Mutating a helical minibinder against ribosomal protein uS5

The target was uS5, a protein of the small ribosomal subunit, from Anaplasma marginale.

Target sequence: MSVDKKPRAAHDSHDLSELLVSVRRVSKVVKGGRRFSFSVLVVVGDEKGRVGCGMGKHAEVSEAKIKAVNAAKKSMIRVYLRESRTLHHDVEAKFCASRVVLRSARVGTGIIAGGSVRAVFEVLGVQDVVAKIIGSSNPHSVIYAVFAAFKNMLSPKQVAGKRSRKVGEVIENR

Its site combined a largely hydrophobic stretch of β-sheet with neighbouring helices and a glycine-rich loop.

The starting binder had 66 residues: DEERFRAFMRLIKRAMRLAAERGNPELYDYMADIYNAAKNGSPEEQRLWVEMYAEHVARLVERLAQ

Computed backbone of the complex, before any changes:
Amino acid sequence: MSVDKKPRAAHDSHDLSELLVSVRRVSKVVKGGRRFSFSVLVVVGDEKGRVGCGMGKHAEVSEAKIKAVNAAKKSMIRVYLRESRTLHHDVEAKFCASRVVLRSARVGTGIIAGGSVRAVFEVLGVQDVVAKIIGSSNPHSVIYAVFAAFKNMLSPKQVAGKRSRKVGEVIENR
Amino acid sequence: DEERFRAFMRLIKRAMRLAAERGNPELYDYMADIYNAAKNGSPEEQRLWVEMYAEHVARLVERLAQ
């Protein structure tokens, strides 16, 4: 019987969107002179609430990209969305010199976000969101600040418990 | 290779024009940032921008043209 149903790799239907945030050439002084490598930052997501970011370095840009994508896939997180459309609640965070404020938005608002932050929302699958960047607009600082903000986001269950509301009493007033 | 990059840059410019016509400055700035980053990149970096963004920009243009 096992001969007829040899385990075959299931057809992998993981379709992830991948967007480049930053690519730059970096130099390092080493014994024997100067060496160059590429630093690549990418975001990946399923457009259904999962998103990750990753950075890779390599002498060749294509290898740096592969490393960055692999790192991003390993760091994917779930972002709680309201109505599969916007953020569950407002959040903010800092990373280095960057502070980001991310706000849920009403239907029809669209993505109001600065360049690199918009890439995150595109792969995340958000339709309506407002993001504000305060301080440095460096793509690395901004992207990591956004992910720090996502990690601060509370689940719907945590929000109910945090407010100490009685069972069966839920007030949606955001 | 050079031809693909030129086509990609024209596609971004079209997206920018459509965004402006639709009164969408956030999308215009998004495309402009990518345009400038790719324009100022080395040949290796330019190939990476094309590889990772060509389909995305094409989809944006299609949505804007409707």

The binder's third helix lay across target strand residues Leu19, Leu20 and Val23, beside Val61 and Lys65, while its second helix approached target Ile112 and Arg118. All structures were predicted, and each outcome came from comparing computed interfaces rather than from measurement.

1. The first design carried Glu26Leu + Tyr53Phe + His56Val. Glu26 had touched target Ile112, Tyr53 had rested on target Leu19 and Leu20 and hydrogen-bonded to the Leu20 backbone, and His56 had met target Leu19 and Glu122. With these mutations, the complex was predicted to form slightly more readily, and this became the working design. Leu26 extended its reach to target Ala113 and Gly114, and Val56 kept the histidine's partners. Phe53 held only target Leu19, though binder Met52 gained a backbone hydrogen bond to target Leu20. No single mutation could be credited.

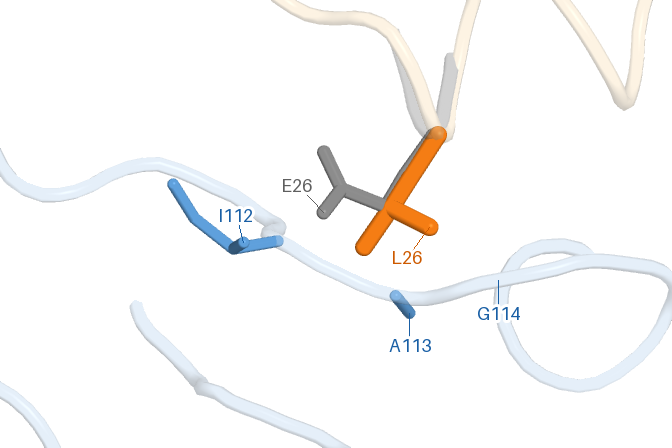
Glu26Leu, with the previous binder laid onto the new pose, showing the old side chain in gray, the new one in orange, and target Ile112, Ala113 and Gly114 in blue. In every panel, a dashed line is a polar contact in that particular model; the text counts only contacts that most of the models share.

2. Next came Tyr30Arg + Trp49Leu. Tyr30 had lain against target Gly115, Ser116 and Arg118, and Trp49 against target Leu20 and Val23. The takeaway was that predicted binding deteriorated sharply, so neither was kept. The binder could no longer be placed reliably. An arginine near target Arg118 might have been repelled, and leucine probably covered less of the strand, but this design could not separate the two.

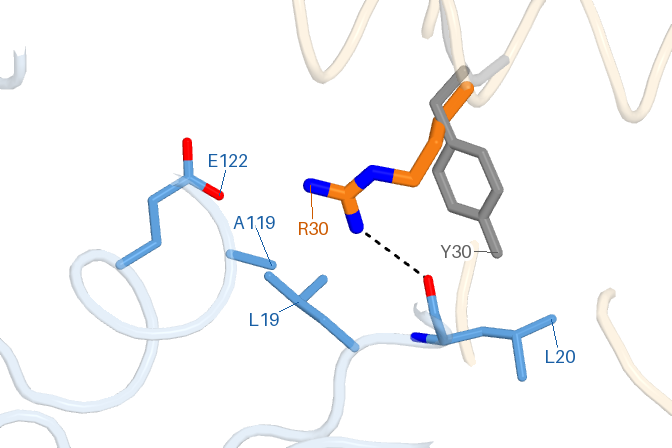
Tyr30Arg, with the previous binder overlaid on the new pose and target Leu19, Leu20, Ala119 and Glu122 drawn.

3. Phe53Asn replaced a ring that had touched only target Leu19. Compared with the working design, this binder showed a gain in predicted affinity, and the mutation was carried forward. Asn53 contacted target Leu19 and Leu20 and hydrogen-bonded to the Leu20 backbone, as the bond from binder Met52 disappeared. Binder Tyr30 also picked up target Ala119. A short amide probably suited this spot because it could satisfy the strand's backbone with little bulk.

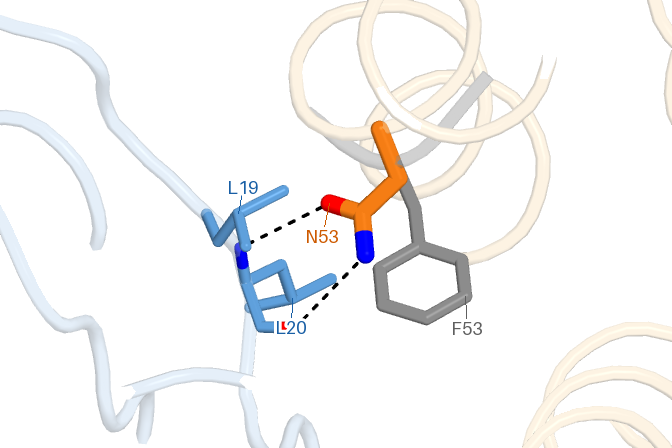
Phe53Asn beside target Leu19 and Leu20.

4. Leu48Asp changed a third-helix residue that had sat among target Leu20, Val23, Val40 and Lys65. With this mutation, the complex was expected to form far less readily, and Leu48 stayed. No trustworthy pose emerged. The likely cost was stripping water from a carboxylate in a mostly hydrophobic patch, which the nearby lysine apparently could not offset.

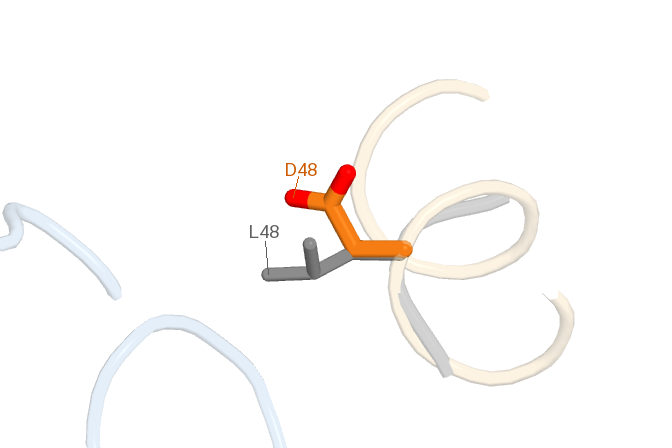
Leu48Asp, with the previous binder superimposed on the new pose.

5. In Leu27Gln + Met52Arg, the leucine had leaned on target Arg118, and the methionine had reached target Glu18, Leu20, Val42 and Lys65. The upshot was that modelled binding deteriorated greatly, and the pair was dropped. The binder's placement became uncertain. Arginine may have been a poor fit between hydrophobic side chains and a lysine, although Gln27 could have shared the blame.

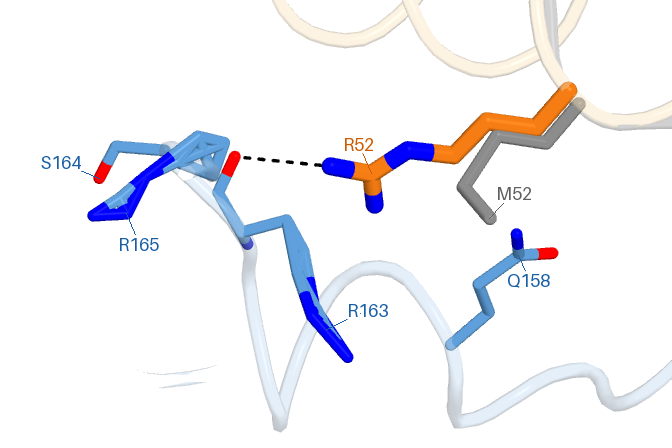
Met52Arg, with the previous binder laid onto the new pose and target Gln158, Arg163, Ser164 and Arg165 drawn.

6. Trp49Tyr exchanged the aromatic residue covering target Leu20 and Val23. Relative to the working design, the binder lost predicted affinity, so tryptophan was retained. Tyr49 kept both partners, and only the contact between binder Glu44 and target Val61 disappeared. The contacts explained little, but the smaller, more polar ring may have covered the strand less completely.

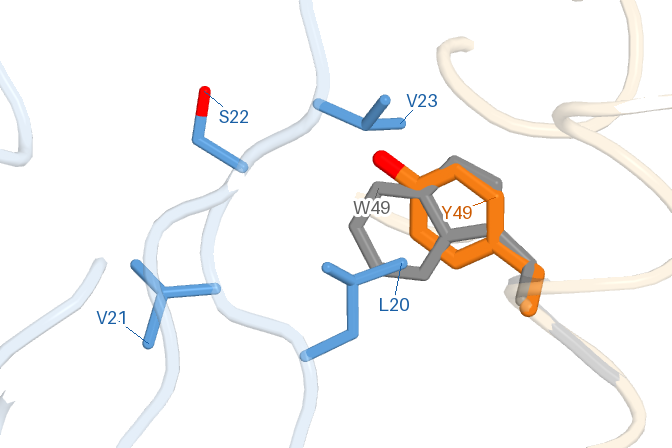
Trp49Tyr with target Leu20, Val21, Ser22 and Val23.

7. Leu26Lys + Glu44Ile altered both interface helices. Leu26 had lain along target Ile112, Ala113 and Gly114, and Glu44 had touched target Val61. With this pair, the complex was predicted to form about as readily, and the working design stood. Both new residues kept those partners, and Lys26 added a hydrogen bond to the backbone of target Ala131, while binder Met52 lost target Glu18. Both positions seemed tolerant, unless opposing effects had cancelled.

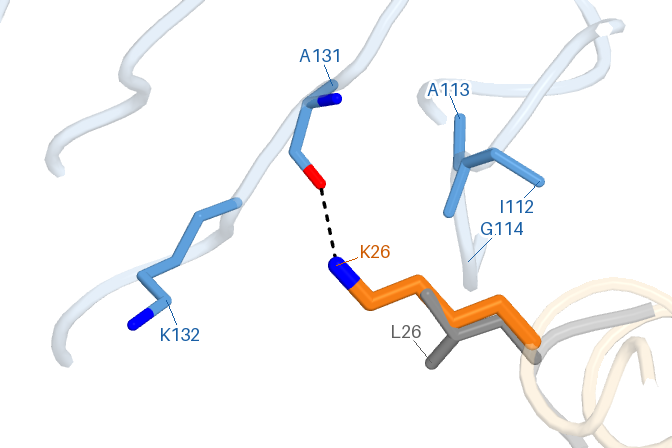
Leu26Lys with target Ile112, Ala113, Gly114, Ala131 and Lys132.

8. Leu26Gly + Asp33Tyr fell within the second helix. Leu26 had contacted target Ile112 through Gly114, whereas Asp33 had no consistent partner. Here the takeaway was that predicted binding improved, and both mutations entered the working design. Gly26 only grazed target Ala113 and Arg118. Tyr33 settled against target Gly115, Ser116 and Pro139 and hydrogen-bonded to the backbone of target Val21, which binder Trp49 now touched too. A close approach between the positive charges of binder Arg63 and target Arg118 also vanished. The tyrosine plausibly helped by bridging loop and strand, though glycine may have contributed by letting the helix shift.

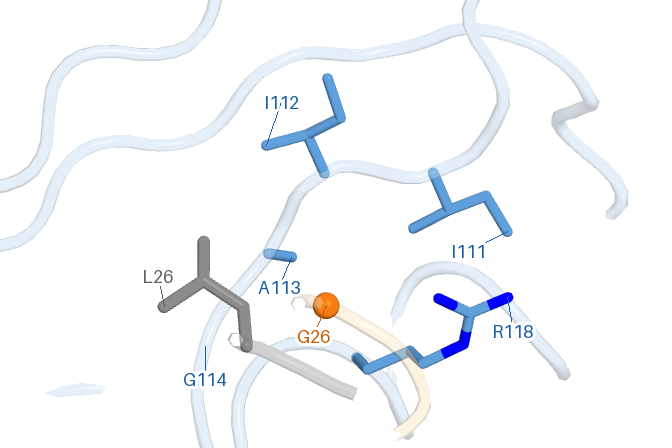
Leu26Gly with target Ile111, Ile112, Ala113, Gly114 and Arg118.

9. The next design was Glu45Ala + Met52Phe. Glu45 had touched target Val23 and Phe38 and hydrogen-bonded to the backbone of target Arg25; Met52 had nestled among target Glu18, Leu19, Leu20, Val42 and Lys65. Against the working design, this binder showed a loss of computed affinity and was set aside. Ala45 retained only target Val23. Phe52 added target Val69, but binder Leu48 lost target Leu20 and Val23, and binder Asn53 lost its packing against that leucine. The rigid ring may have propped the helix off the strand, or the missing hydrogen bond may have mattered more.

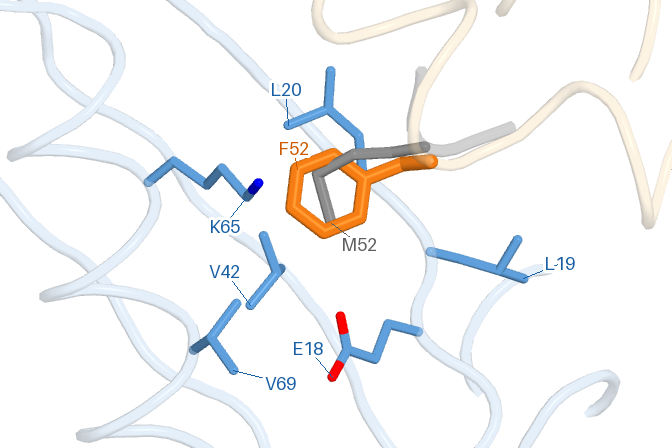
Met52Phe among target Glu18, Leu19, Leu20, Val42, Lys65 and Val69.

10. Trp49Leu was then made alone, replacing an indole that had spanned target Leu20, Val21 and Val23. With this mutation, the complex was expected to form far less readily, and Trp49 remained. Leu49 reached only target Leu20, and binder residues 48, 52 and 53 each lost a strand contact. Together with the tyrosine result, this suggested a need for a broad aromatic surface. It also meant that Trp49Leu could have accounted for design 2 without any harm from Arg30.

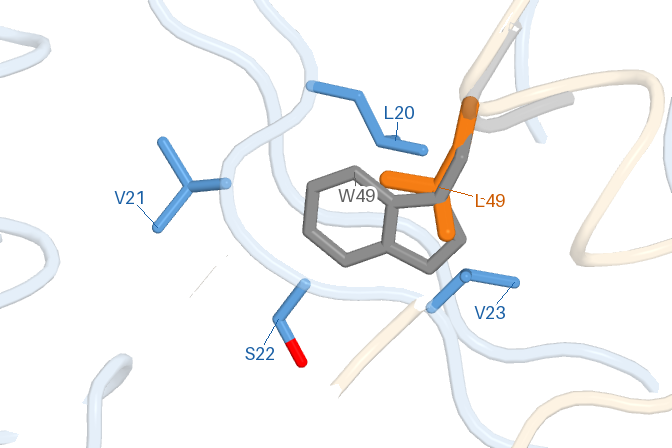
Trp49Leu with target Leu20, Val21, Ser22 and Val23.

11. In Tyr33Asn + Arg59Asn, the tyrosine had linked the target's Val21 backbone with its Gly115, Ser116 and Pro139, and the arginine had formed a salt bridge with target Glu47. The upshot was that predicted binding deteriorated, and neither mutation was adopted. Asn33 merely brushed target Gly115, Asn59 found no lasting partner, and binder Arg63 again neared target Arg118. Asparagine was probably too short for either role, though the two losses could not be weighed separately.

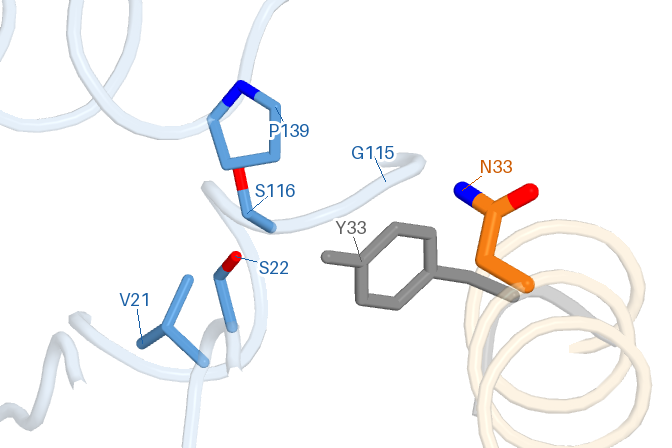
Tyr33Asn with target Val21, Ser22, Gly115, Ser116 and Pro139.

12. Leu48Met changed the residue surrounded by target Leu20, Val23, Val40, Val61 and Lys65. Compared with the working design, the binder showed essentially no change in predicted affinity, so leucine stayed. Met48 kept all those partners except Val23, while binder Glu51 lost its salt bridge to target Lys65. Set beside the aspartate result, this suggested that hydrophobic character mattered more here than exact shape.

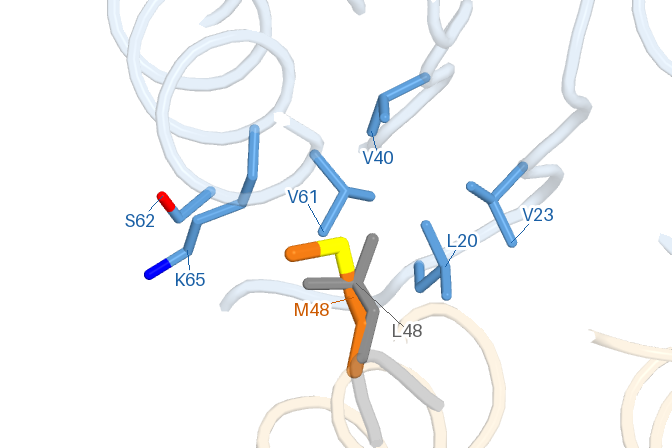
Leu48Met among target Leu20, Val23, Val40, Val61, Ser62 and Lys65.

13. Tyr30Ala replaced a ring that had rested on target Arg118 and Ala119. With this mutation, the complex was predicted to form about as readily, and the working design was unchanged. Ala30 touched target Gly114 and Arg118, and binder Asp29 gained a hydrogen bond to the backbone of target Gly115. Either the ring contributed little, or small adjustments made up for its removal.

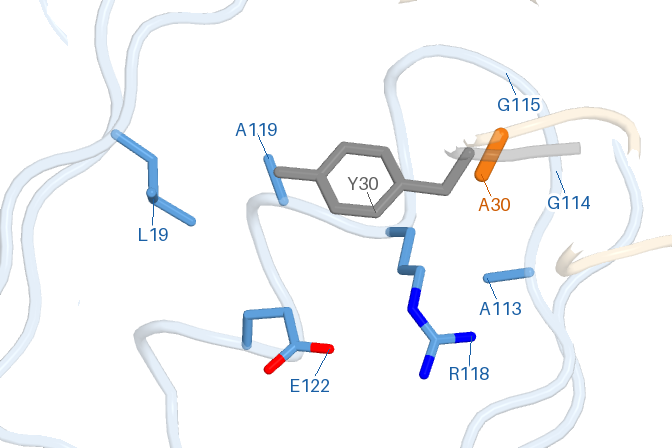
Tyr30Ala with target Gly114, Gly115, Arg118, Ala119 and their neighbours.

14. Asn53Tyr restored the starting residue where asparagine had contacted target Leu20 and hydrogen-bonded to its backbone. The takeaway was that modelled binding deteriorated, so Asn53 was kept. Tyr53 made the same hydrogen bond and added target Leu19, but binder Trp49, Met52 and Val56 lost target Val21, Val42 and Leu19, respectively. The bond alone therefore did not explain asparagine's advantage; its small size probably let its neighbours sit closer.

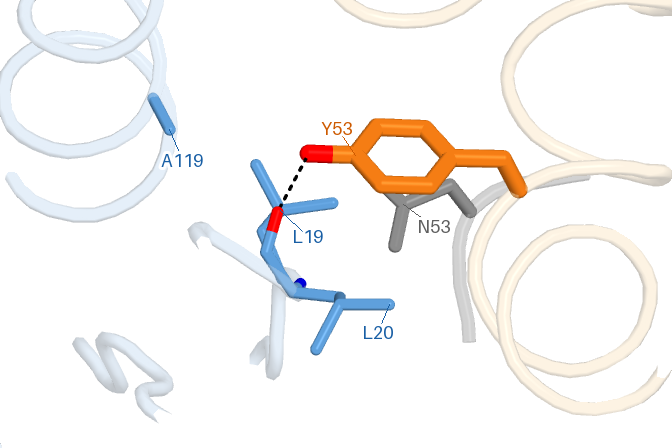
Asn53Tyr with target Leu19, Leu20 and Ala119.

The best overall was design 8, which differed from the start by Glu26Gly + Asp33Tyr + Tyr53Asn + His56Val. It was predicted to bind far better than the starting binder, with a confidently modelled interface.

Final sequence: DEERFRAFMRLIKRAMRLAAERGNPGLYDYMAYIYNAAKNGSPEEQRLWVEMNAEVVARLVERLAQ

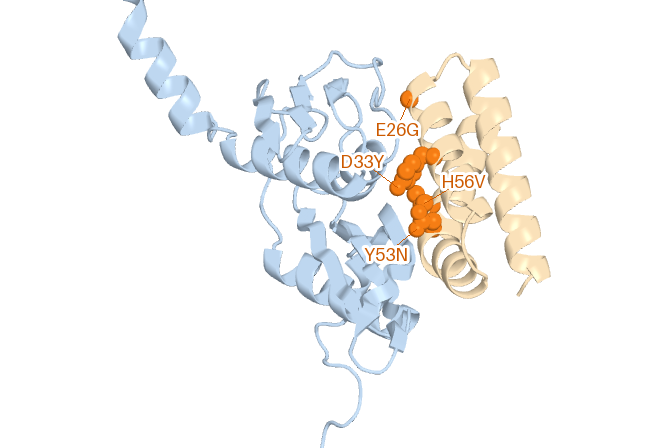
The whole final complex, with the target in pale blue, the binder in pale orange, and side chains that differ from the start as orange spheres.

The predictions favored a binder whose third helix laid a hydrophobic face over target Leu19 through Val23. That meant tryptophan at binder position 49, leucine or methionine at 48, probably a flexible methionine at 52, and a compact asparagine at 53 to bond with the target backbone. Paired mutations gave less direct support to binder Tyr33 bridging strand and loop, Glu45 bonding to the backbone of target Arg25, and Arg59 pairing with target Glu47. Binder positions 26, 30 and 44 appeared more forgiving. The changes to avoid were a smaller side chain at 49, a negative charge at 48, an aromatic ring at 53 and, less certainly, a charged or rigid, bulky residue at 52.